Biochemist: What surface does this nanobody cover on its target, a DUF3813 domain-containing protein from Bacillaceae?

Target: MPYHKDKQQAYQAAEQGYHHAIEVSKQLNASNSEYGVYYSHFMTENEKARQQIENALETASEHQHSQLKNYLNELEQLQNQFPKP

Starting nanobody: QVQLVETGGGLVQPGGSLRLSCTASGFTFSSFQMRWVRQAPGKGLEWLSGITSSGSITTYADSVKGRFTISRDNAKNTLYLQMNSLQPDDTAVYFCAAIRVGNGGYSLGSGGMEYWGQGTQVTVSS

Here is the predicted structure of the unmutated complex.
């Protein structure tokens, strides 16, 4: 790590993963004949984001901890917006 | 007693706009994620849009993306759908629905954790 602590990089990765999962979810359309493919991709990216957030929680400050838990709750809700194929 | 009441439907010309409201009572509105769903005459239900309990994340079906905007005001227990550039194909009964956050799993028909309004008619016709 040249100039950043491991916890700073972990927090940044968690934020990037959170926003990426949201961007991927914008491709989901339950009326699309290929919905199952897009759903599977979204679920993969959502799980990656969750793992990045869990990793960041291991080194998070008390303030960061609250935000990271909010990200987890929001990703769970996002997942629940879409029906299983 | 749980209640979701949609208002704001009506007759509008093609290209027009409408704003639907869904007022909740009988449950903790801010603990539920919300959806808009519609049913055109003789057709099945079509999911249109969803919003997380805090309002921070919104989702849209491709058929309405860019034309419809979902929002909520948790202080007023109200969900909104701003509908712009309406077309005849948007003619339907529009429903709001509530889904409990953190119930450990979402699936269609999960035992009574989903509430629905009675719907409001939107008709787009010249």
């Amino acid at each position: 790590m040249p100039y950043h602590k491991d916890k700073q990089q972990a927090y940044q990765a968690a934020e990037q993963g959170y926003h990426h999962a949201i961007e991927v979810s914008k491709q989901l359309n339950a009326s699309n004949s290929e919905y199952g493919v897009y759903y599977s991709h979204f679920m993969t990216e959502n799980e990656k984001a969750r793992q990045q957030i869990e990793n960041a929680l291991e080194t998070a400050s008390e303030h960061q901890h609250s935000q990271l838990k909010n990200y987890l709750n929001e990703l769970e809700q996002l997942q629940n917006q879409f029906p299983k194929p | 007693q749980v209640q979701l009441v949609e208002t704001g439907g009506g007759l509008v010309q093609p290209g027009g706009s409408l704003r639907l409201s869904c007022t909740a009572s009988g449950f903790t509105f801010s603990s539920f994620q919300m959806r808009w769903v519609r049913q055109a005459p003789g057709k099945g239900l079509e999911w249109l849009s969803g919003i997380t309990s805090s309002g921070s994340i919104t989702t849209y079906a491709d058929s309405v993306k860019g034309r419809f905007t979902i929002s909520r005001d948790n202080a007023k227990n109200t969900l909104y759908l701003q509908m712009n550039s309406l077309q005849p194909d948007d003619t339907a009964v529009y429903f709001c629905a509530a889904i409990r956050v953190g119930n450990g799993g979402y699936s269609l028909g999960s035992g009574g954790m989903e509430y629905w309004g009675q719907g409001t008619q939107v008709t787009v016709s010249s």

Structural biologist: It covers two helical stretches and the loops that follow them, roughly Y18 to N29 and N73 to P83. The nanobody's CDR2 lies against target E74 and Q77, and its CDR1 reaches target N80 and Q81. Numbering is sequential along each chain. All structures and outcomes here are computed rather than measured, so real binding may differ.

Biochemist: Each trial mutates the best design so far, the template. What does G102N do to binding?

Structural biologist: Nothing notable is predicted. In CDR3, G102 only grazes target E76, and asparagine just brushes N73 and E76. The template stays.

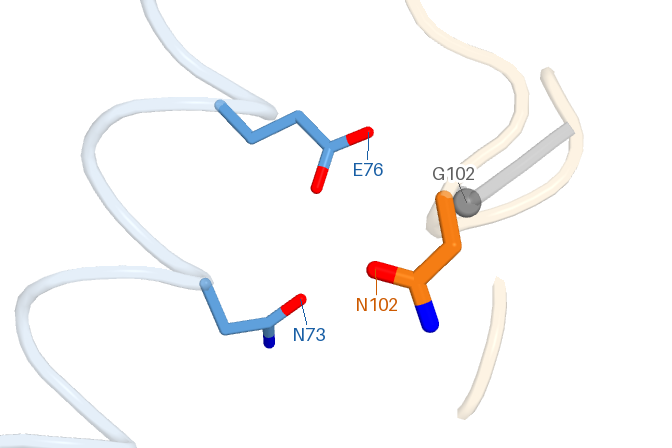
G102N near target N73 and E76, with the old side chain gray, the new one orange and the target's residues blue. In every panel, a dashed line is a polar contact in that particular model; a bond that most other predictions lack is treated as absent in the text.

Biochemist: Briefly, how does Q33Y/S53N affect binding?

Structural biologist: It impairs predicted binding. Nanobody Q33 rests on target Q77 and hydrogen-bonds to Q81, while nanobody S53 hydrogen-bonds to Q77. The variant has no reliable placement on the target. Larger side chains may crowd this polar patch, but either mutation could be responsible.

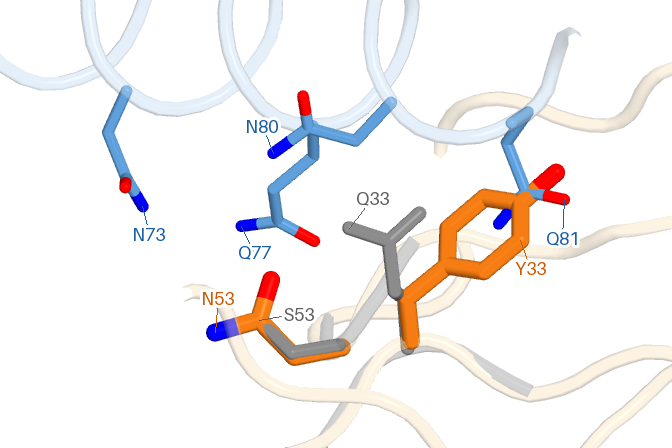
Q33Y/S53N laid onto the template's pose, with target N73, Q77, N80 and Q81.

Biochemist: Is V101Q an improvement over the template?

Structural biologist: No, it's predicted to be on par. V101 in CDR3 leans on target Q77, whereas glutamine finds no lasting partner, apparently at little cost.

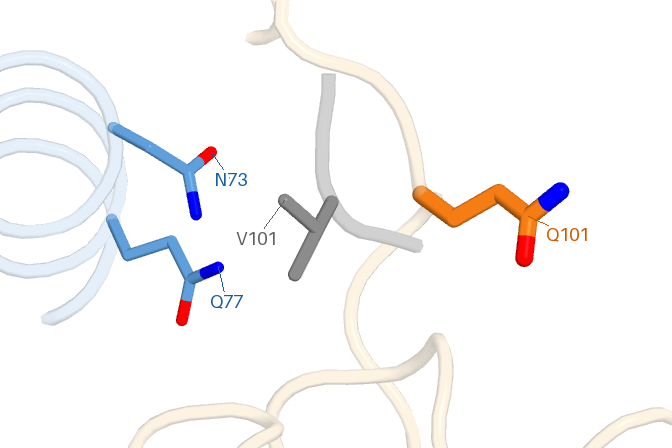
V101Q with target N73 and Q77.

Biochemist: What does T52V do to binding?

Structural biologist: It strengthens predicted binding and joins the template. Both side chains sit against target Q77 from CDR2, but valine replaces a hydroxyl with a methyl, which may better suit a sheltered spot while preserving the branched shape. Nanobody R35 and T59 also gain packing against target Q81.

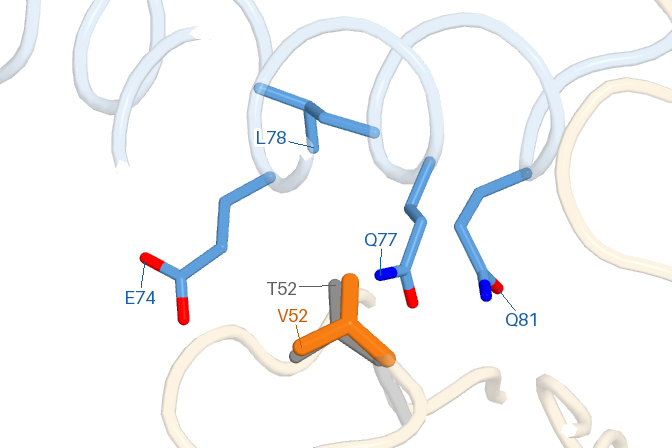
T52V among target E74, Q77, L78 and Q81.

Biochemist: And the effect of G104P, briefly?

Structural biologist: None is predicted. Glycine and proline both merely skim target N80 from CDR3. Nanobody R35 loses its packing on target Q81 without an evident penalty, and the template keeps glycine.

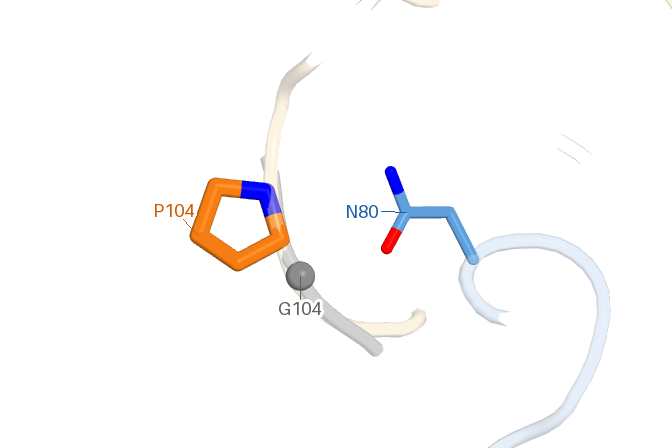
G104P beside target N80.

Biochemist: Does V52Q improve on the template?

Structural biologist: No, it's predicted to be a large step backward. Valine fits against target Q77, but with glutamine no dependable complex emerges. Threonine is tolerated here despite being polar, so glutamine's length is probably part of the problem.

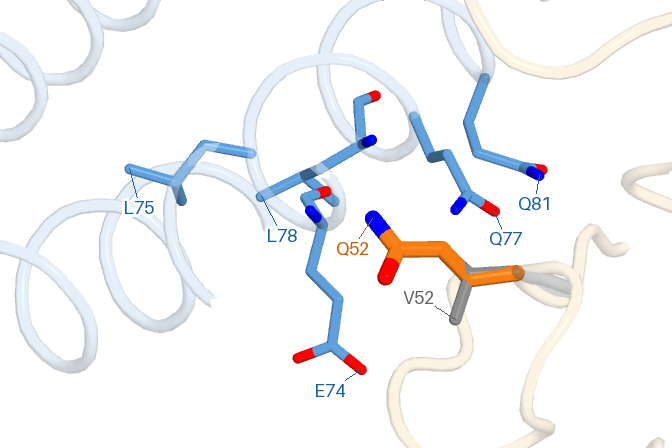
V52Q laid onto the template's pose, with target E74, L75, Q77, L78 and Q81.

Biochemist: What does G105R/Y106L do?

Structural biologist: Predicted binding holds steady, and the template stays. In CDR3, G105 grazes target N80, and Y106 lies against target Q81, F82 and P83 in this template. Neither replacement keeps a stable contact, suggesting that the aromatic ring is dispensable.

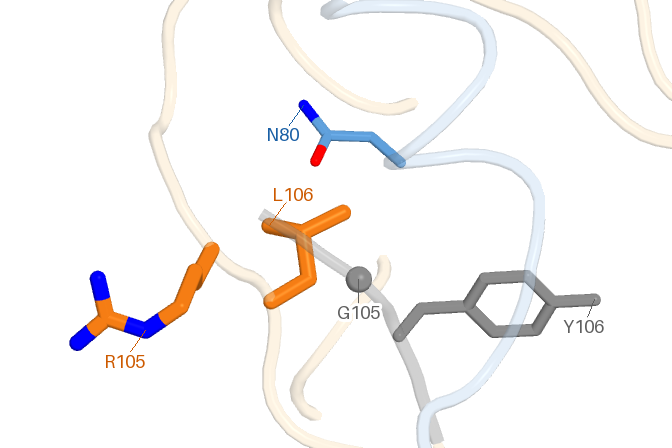
G105R/Y106L near target N80, with the old binder laid onto the new pose.

Biochemist: In short, what about S53Q/G104L?

Structural biologist: It severely impairs predicted binding. Nanobody S53 hydrogen-bonds to target Q77, whereas G104 hardly meets target N80. The variant cannot be placed with confidence. Position 53 has more to lose, though this pair alone cannot separate the mutations.

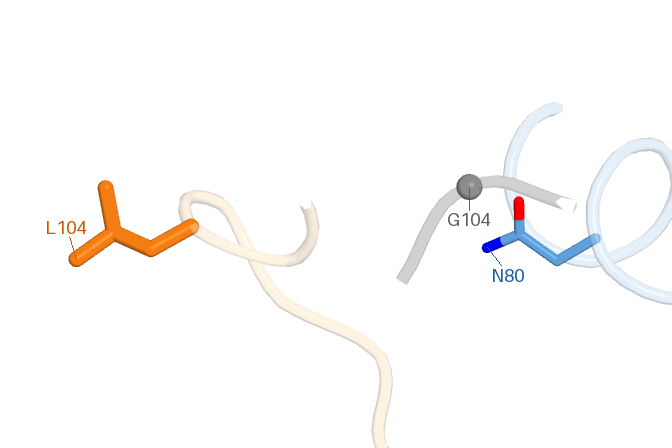
G104L of the S53Q/G104L variant, laid onto the template's pose near target N80.

Biochemist: Is V52F an improvement?

Structural biologist: No, it's a major predicted setback. Valine's packing on target Q77 gives way to an uncertain binding arrangement. Being hydrophobic seems insufficient here, and the ring probably needs more room than the helix leaves.

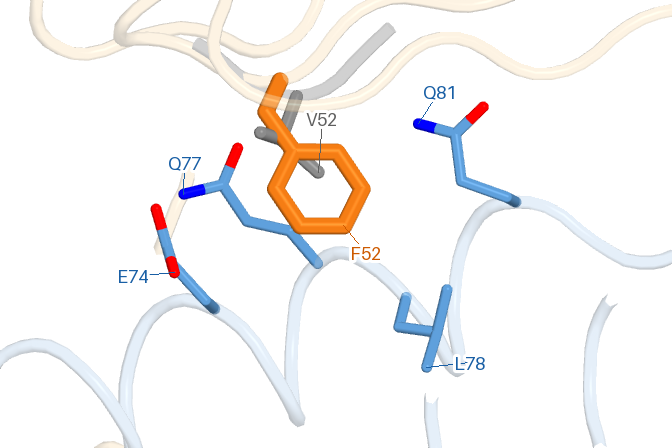
V52F with target E74, Q77, L78 and Q81.

Biochemist: What does Q33Y/G50H do to binding?

Structural biologist: It greatly weakens predicted binding. Nanobody Q33 hydrogen-bonds to target Q81, which G50 in CDR2 also lightly touches. The variant finds no convincing pose. Adding rings near that glutamine could overcrowd it, but neither mutation is tested alone.

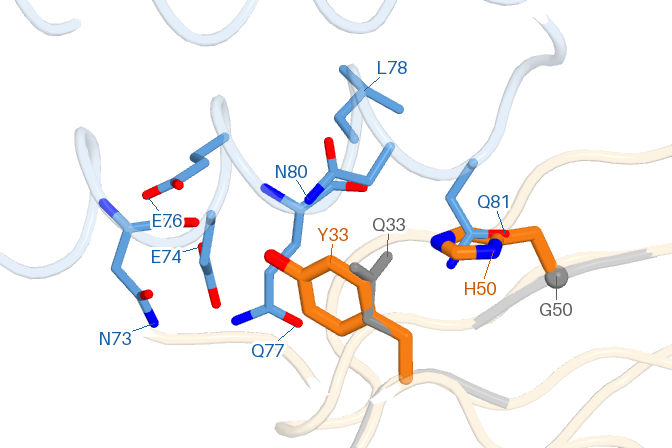
Q33Y/G50H laid onto the template's pose, with target residues including Q77, N80 and Q81.

Biochemist: Briefly, T59W and binding?

Structural biologist: It's predicted to suffer badly. T59 in CDR2 nestles against target Q81 and F82, and with tryptophan the nanobody has no clear docking position. The large indole probably cannot fit, even with an aromatic neighbor on offer.

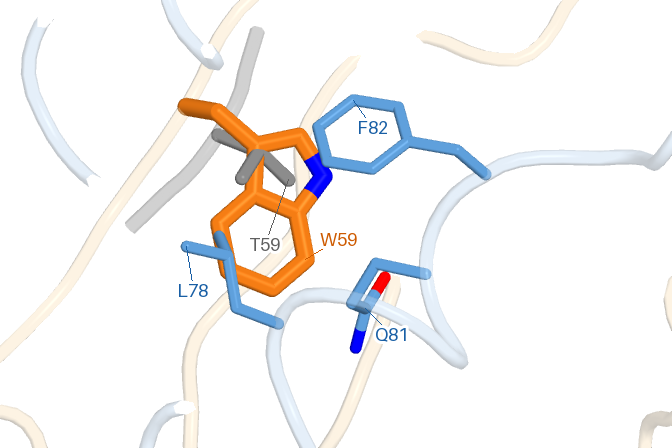
T59W with target L78, Q81 and F82.

Biochemist: Is G104L by itself better than the template?

Structural biologist: No, it's on par in the prediction. A faint contact with target N80 becomes a faint one with E76. Since leucine is tolerated alone, S53Q is the likely cause of the loss with S53Q/G104L.

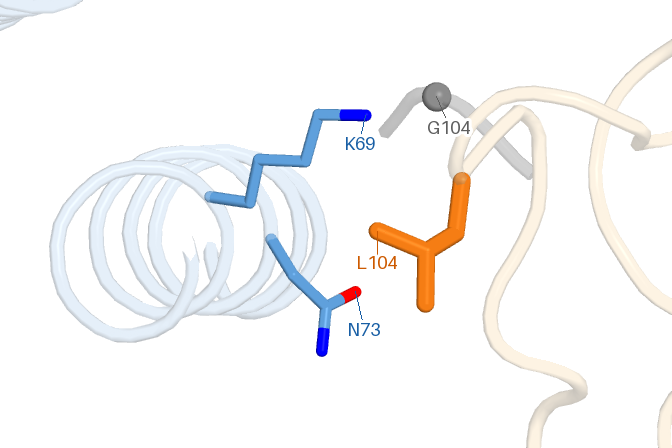
G104L with target K69 and N73, the old binder laid onto the new pose.

Biochemist: What does V52I/I57L do?

Structural biologist: Expected binding holds steady, so neither is kept. Nanobody I52 retains packing on target Q77 and adds E74. L57, also in CDR2, retains target I22 and E74 and adds L78. However, nanobody S54 loses its hydrogen bond to E74, which may cancel the extra packing.

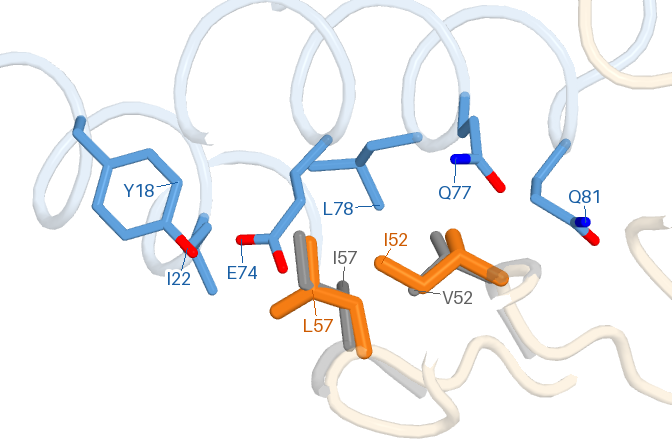
V52I/I57L with target Y18, I22, E74, Q77, L78 and Q81.

Biochemist: And S31N/Y106I, in brief?

Structural biologist: It improves predicted binding, and both mutations enter the template. Position 31 in CDR1 has no persistent target contact before or after. At 106, tyrosine's packing on target Q81, F82 and P83 becomes only glancing contact with N80, F82 and P83. These contacts don't explain the gain, and neither mutation can take sole credit.

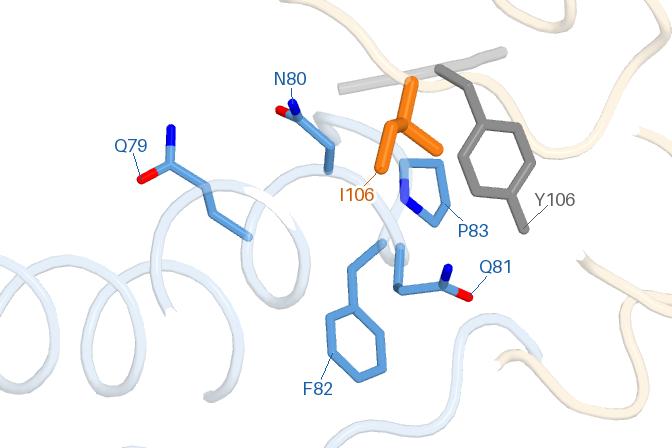
Y106I beside target Q79, N80, Q81, F82 and P83.

Biochemist: Is T59N an improvement over that template?

Structural biologist: Yes, a predicted improvement, and it is carried forward. Asparagine keeps threonine's packing on target F82 and adds hydrogen bonds to the side chain and backbone of target S25. Its compact amide can both donate and accept, which probably suits this spot. Elsewhere in the nanobody, M34's backbone bonds to target Q81, and W47 bonds to Q81's backbone and rests on P83, although I57 loses contact with target Y18.

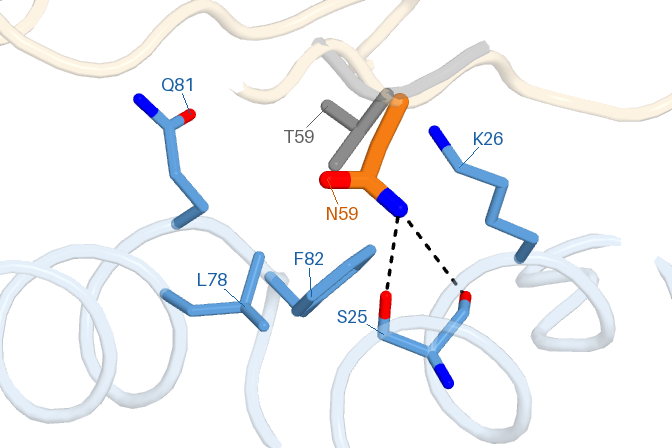
T59N with target S25, K26, L78, Q81 and F82.

Biochemist: What does N103Y do to binding?

Structural biologist: Nothing notable in the prediction, so it is left out. N103 in CDR3 scarcely reaches target E76, and tyrosine settles against nothing on the target.

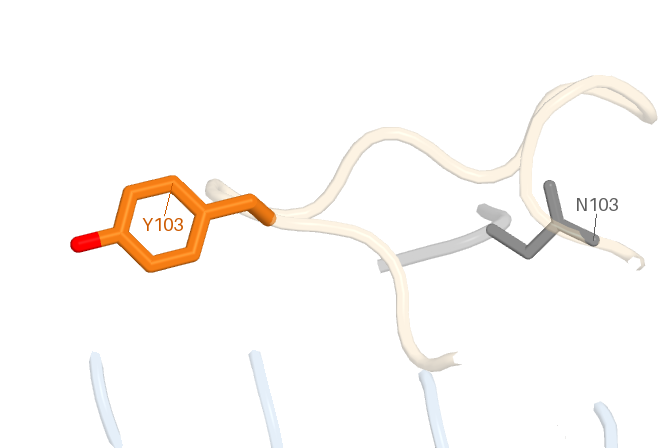
N103Y with the old binder laid onto the new pose and no target residue close enough to draw.

Biochemist: Briefly, how does S56K fare?

Structural biologist: It impairs predicted binding. S56 in CDR2 hydrogen-bonds to target E74, while lysine only brushes it. Opposite charges might look attractive, but lysine is probably too long to place its amine where the hydroxyl meets the carboxylate.

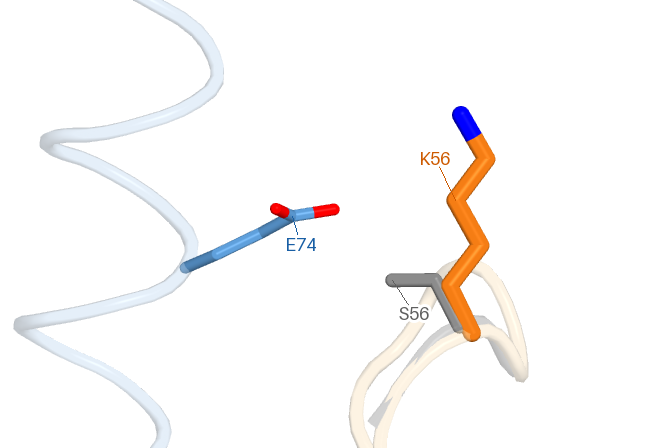
S56K beside target E74.

Biochemist: Does G50Q/S56E improve on the template?

Structural biologist: No, it's predicted to be far worse. Nanobody G50 sits just within reach of target Q81, and S56 bonds to target E74. The variant has no trustworthy pose. Glutamine may crowd Q81 and glutamate may repel E74, but their shares are unknown.

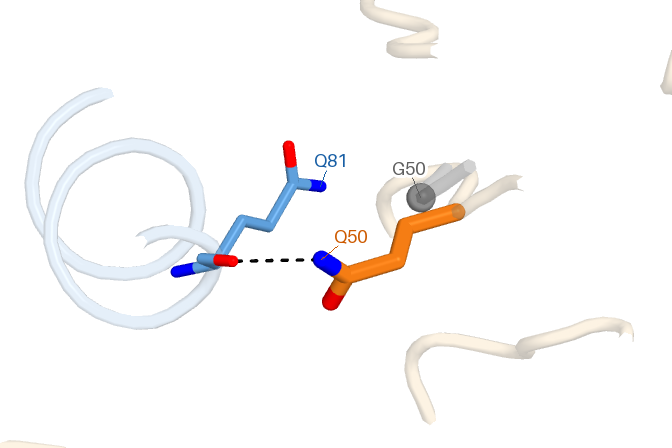
G50Q beside target Q81.

Biochemist: What does V101I do?

Structural biologist: It weakens predicted binding. Both side chains lie against target Q77, so the contacts don't explain the loss. Nor does size alone, since glutamine is tolerated here in the starting design.

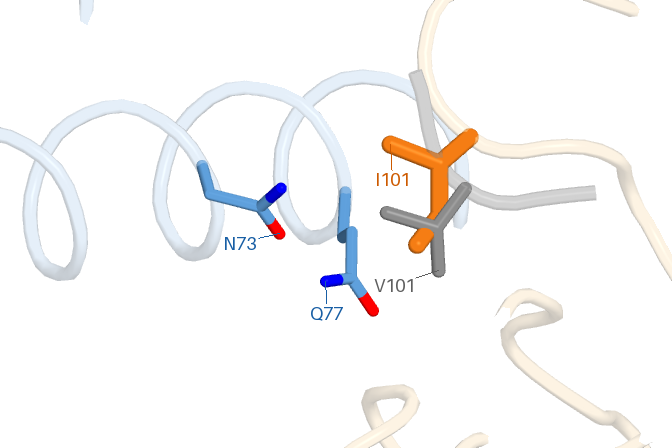
V101I with target N73 and Q77.

Biochemist: Which design comes out best overall?

Structural biologist: The one carrying S31N/T52V/T59N/Y106I. It is predicted to bind far better than the start, with moderate confidence in its modelled interface.

Final nanobody: QVQLVETGGGLVQPGGSLRLSCTASGFTFSNFQMRWVRQAPGKGLEWLSGIVSSGSITNYADSVKGRFTISRDNAKNTLYLQMNSLQPDDTAVYFCAAIRVGNGGISLGSGGMEYWGQGTQVTVSS

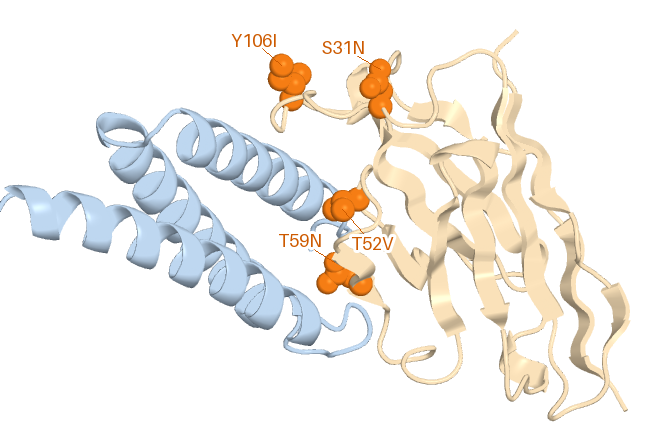
The final complex, with the target pale blue, the binder pale orange and side chains that differ from the start as orange spheres.

Biochemist: So what does this target want from a binder?

Structural biologist: The predictions favor a close fit of compact side chains, centered on CDR2. Serines at 53, 54 and 56 supply hydrogen bonds to target Q77 and E74. A small, branched hydrophobic residue at 52 suits target Q77, an aliphatic one at 57 covers target I22, and asparagine at 59 bridges target S25 and F82. Around them, nanobody Q33, M34, R35 and W47 hold the target's Q77 to P83 stretch, while T58, D62 and K65 meet target K26 and N29.

Positions 102 to 106 in CDR3 tolerate a range of changes, though valine is favored over isoleucine at 101. The predictions argue against long or aromatic side chains at 52, tryptophan at 59, lysine at 56 and probably anything much larger than serine at 53. Extra bulk at 33 or 50 and an acid at 56 also look risky, although that evidence comes only from paired mutations.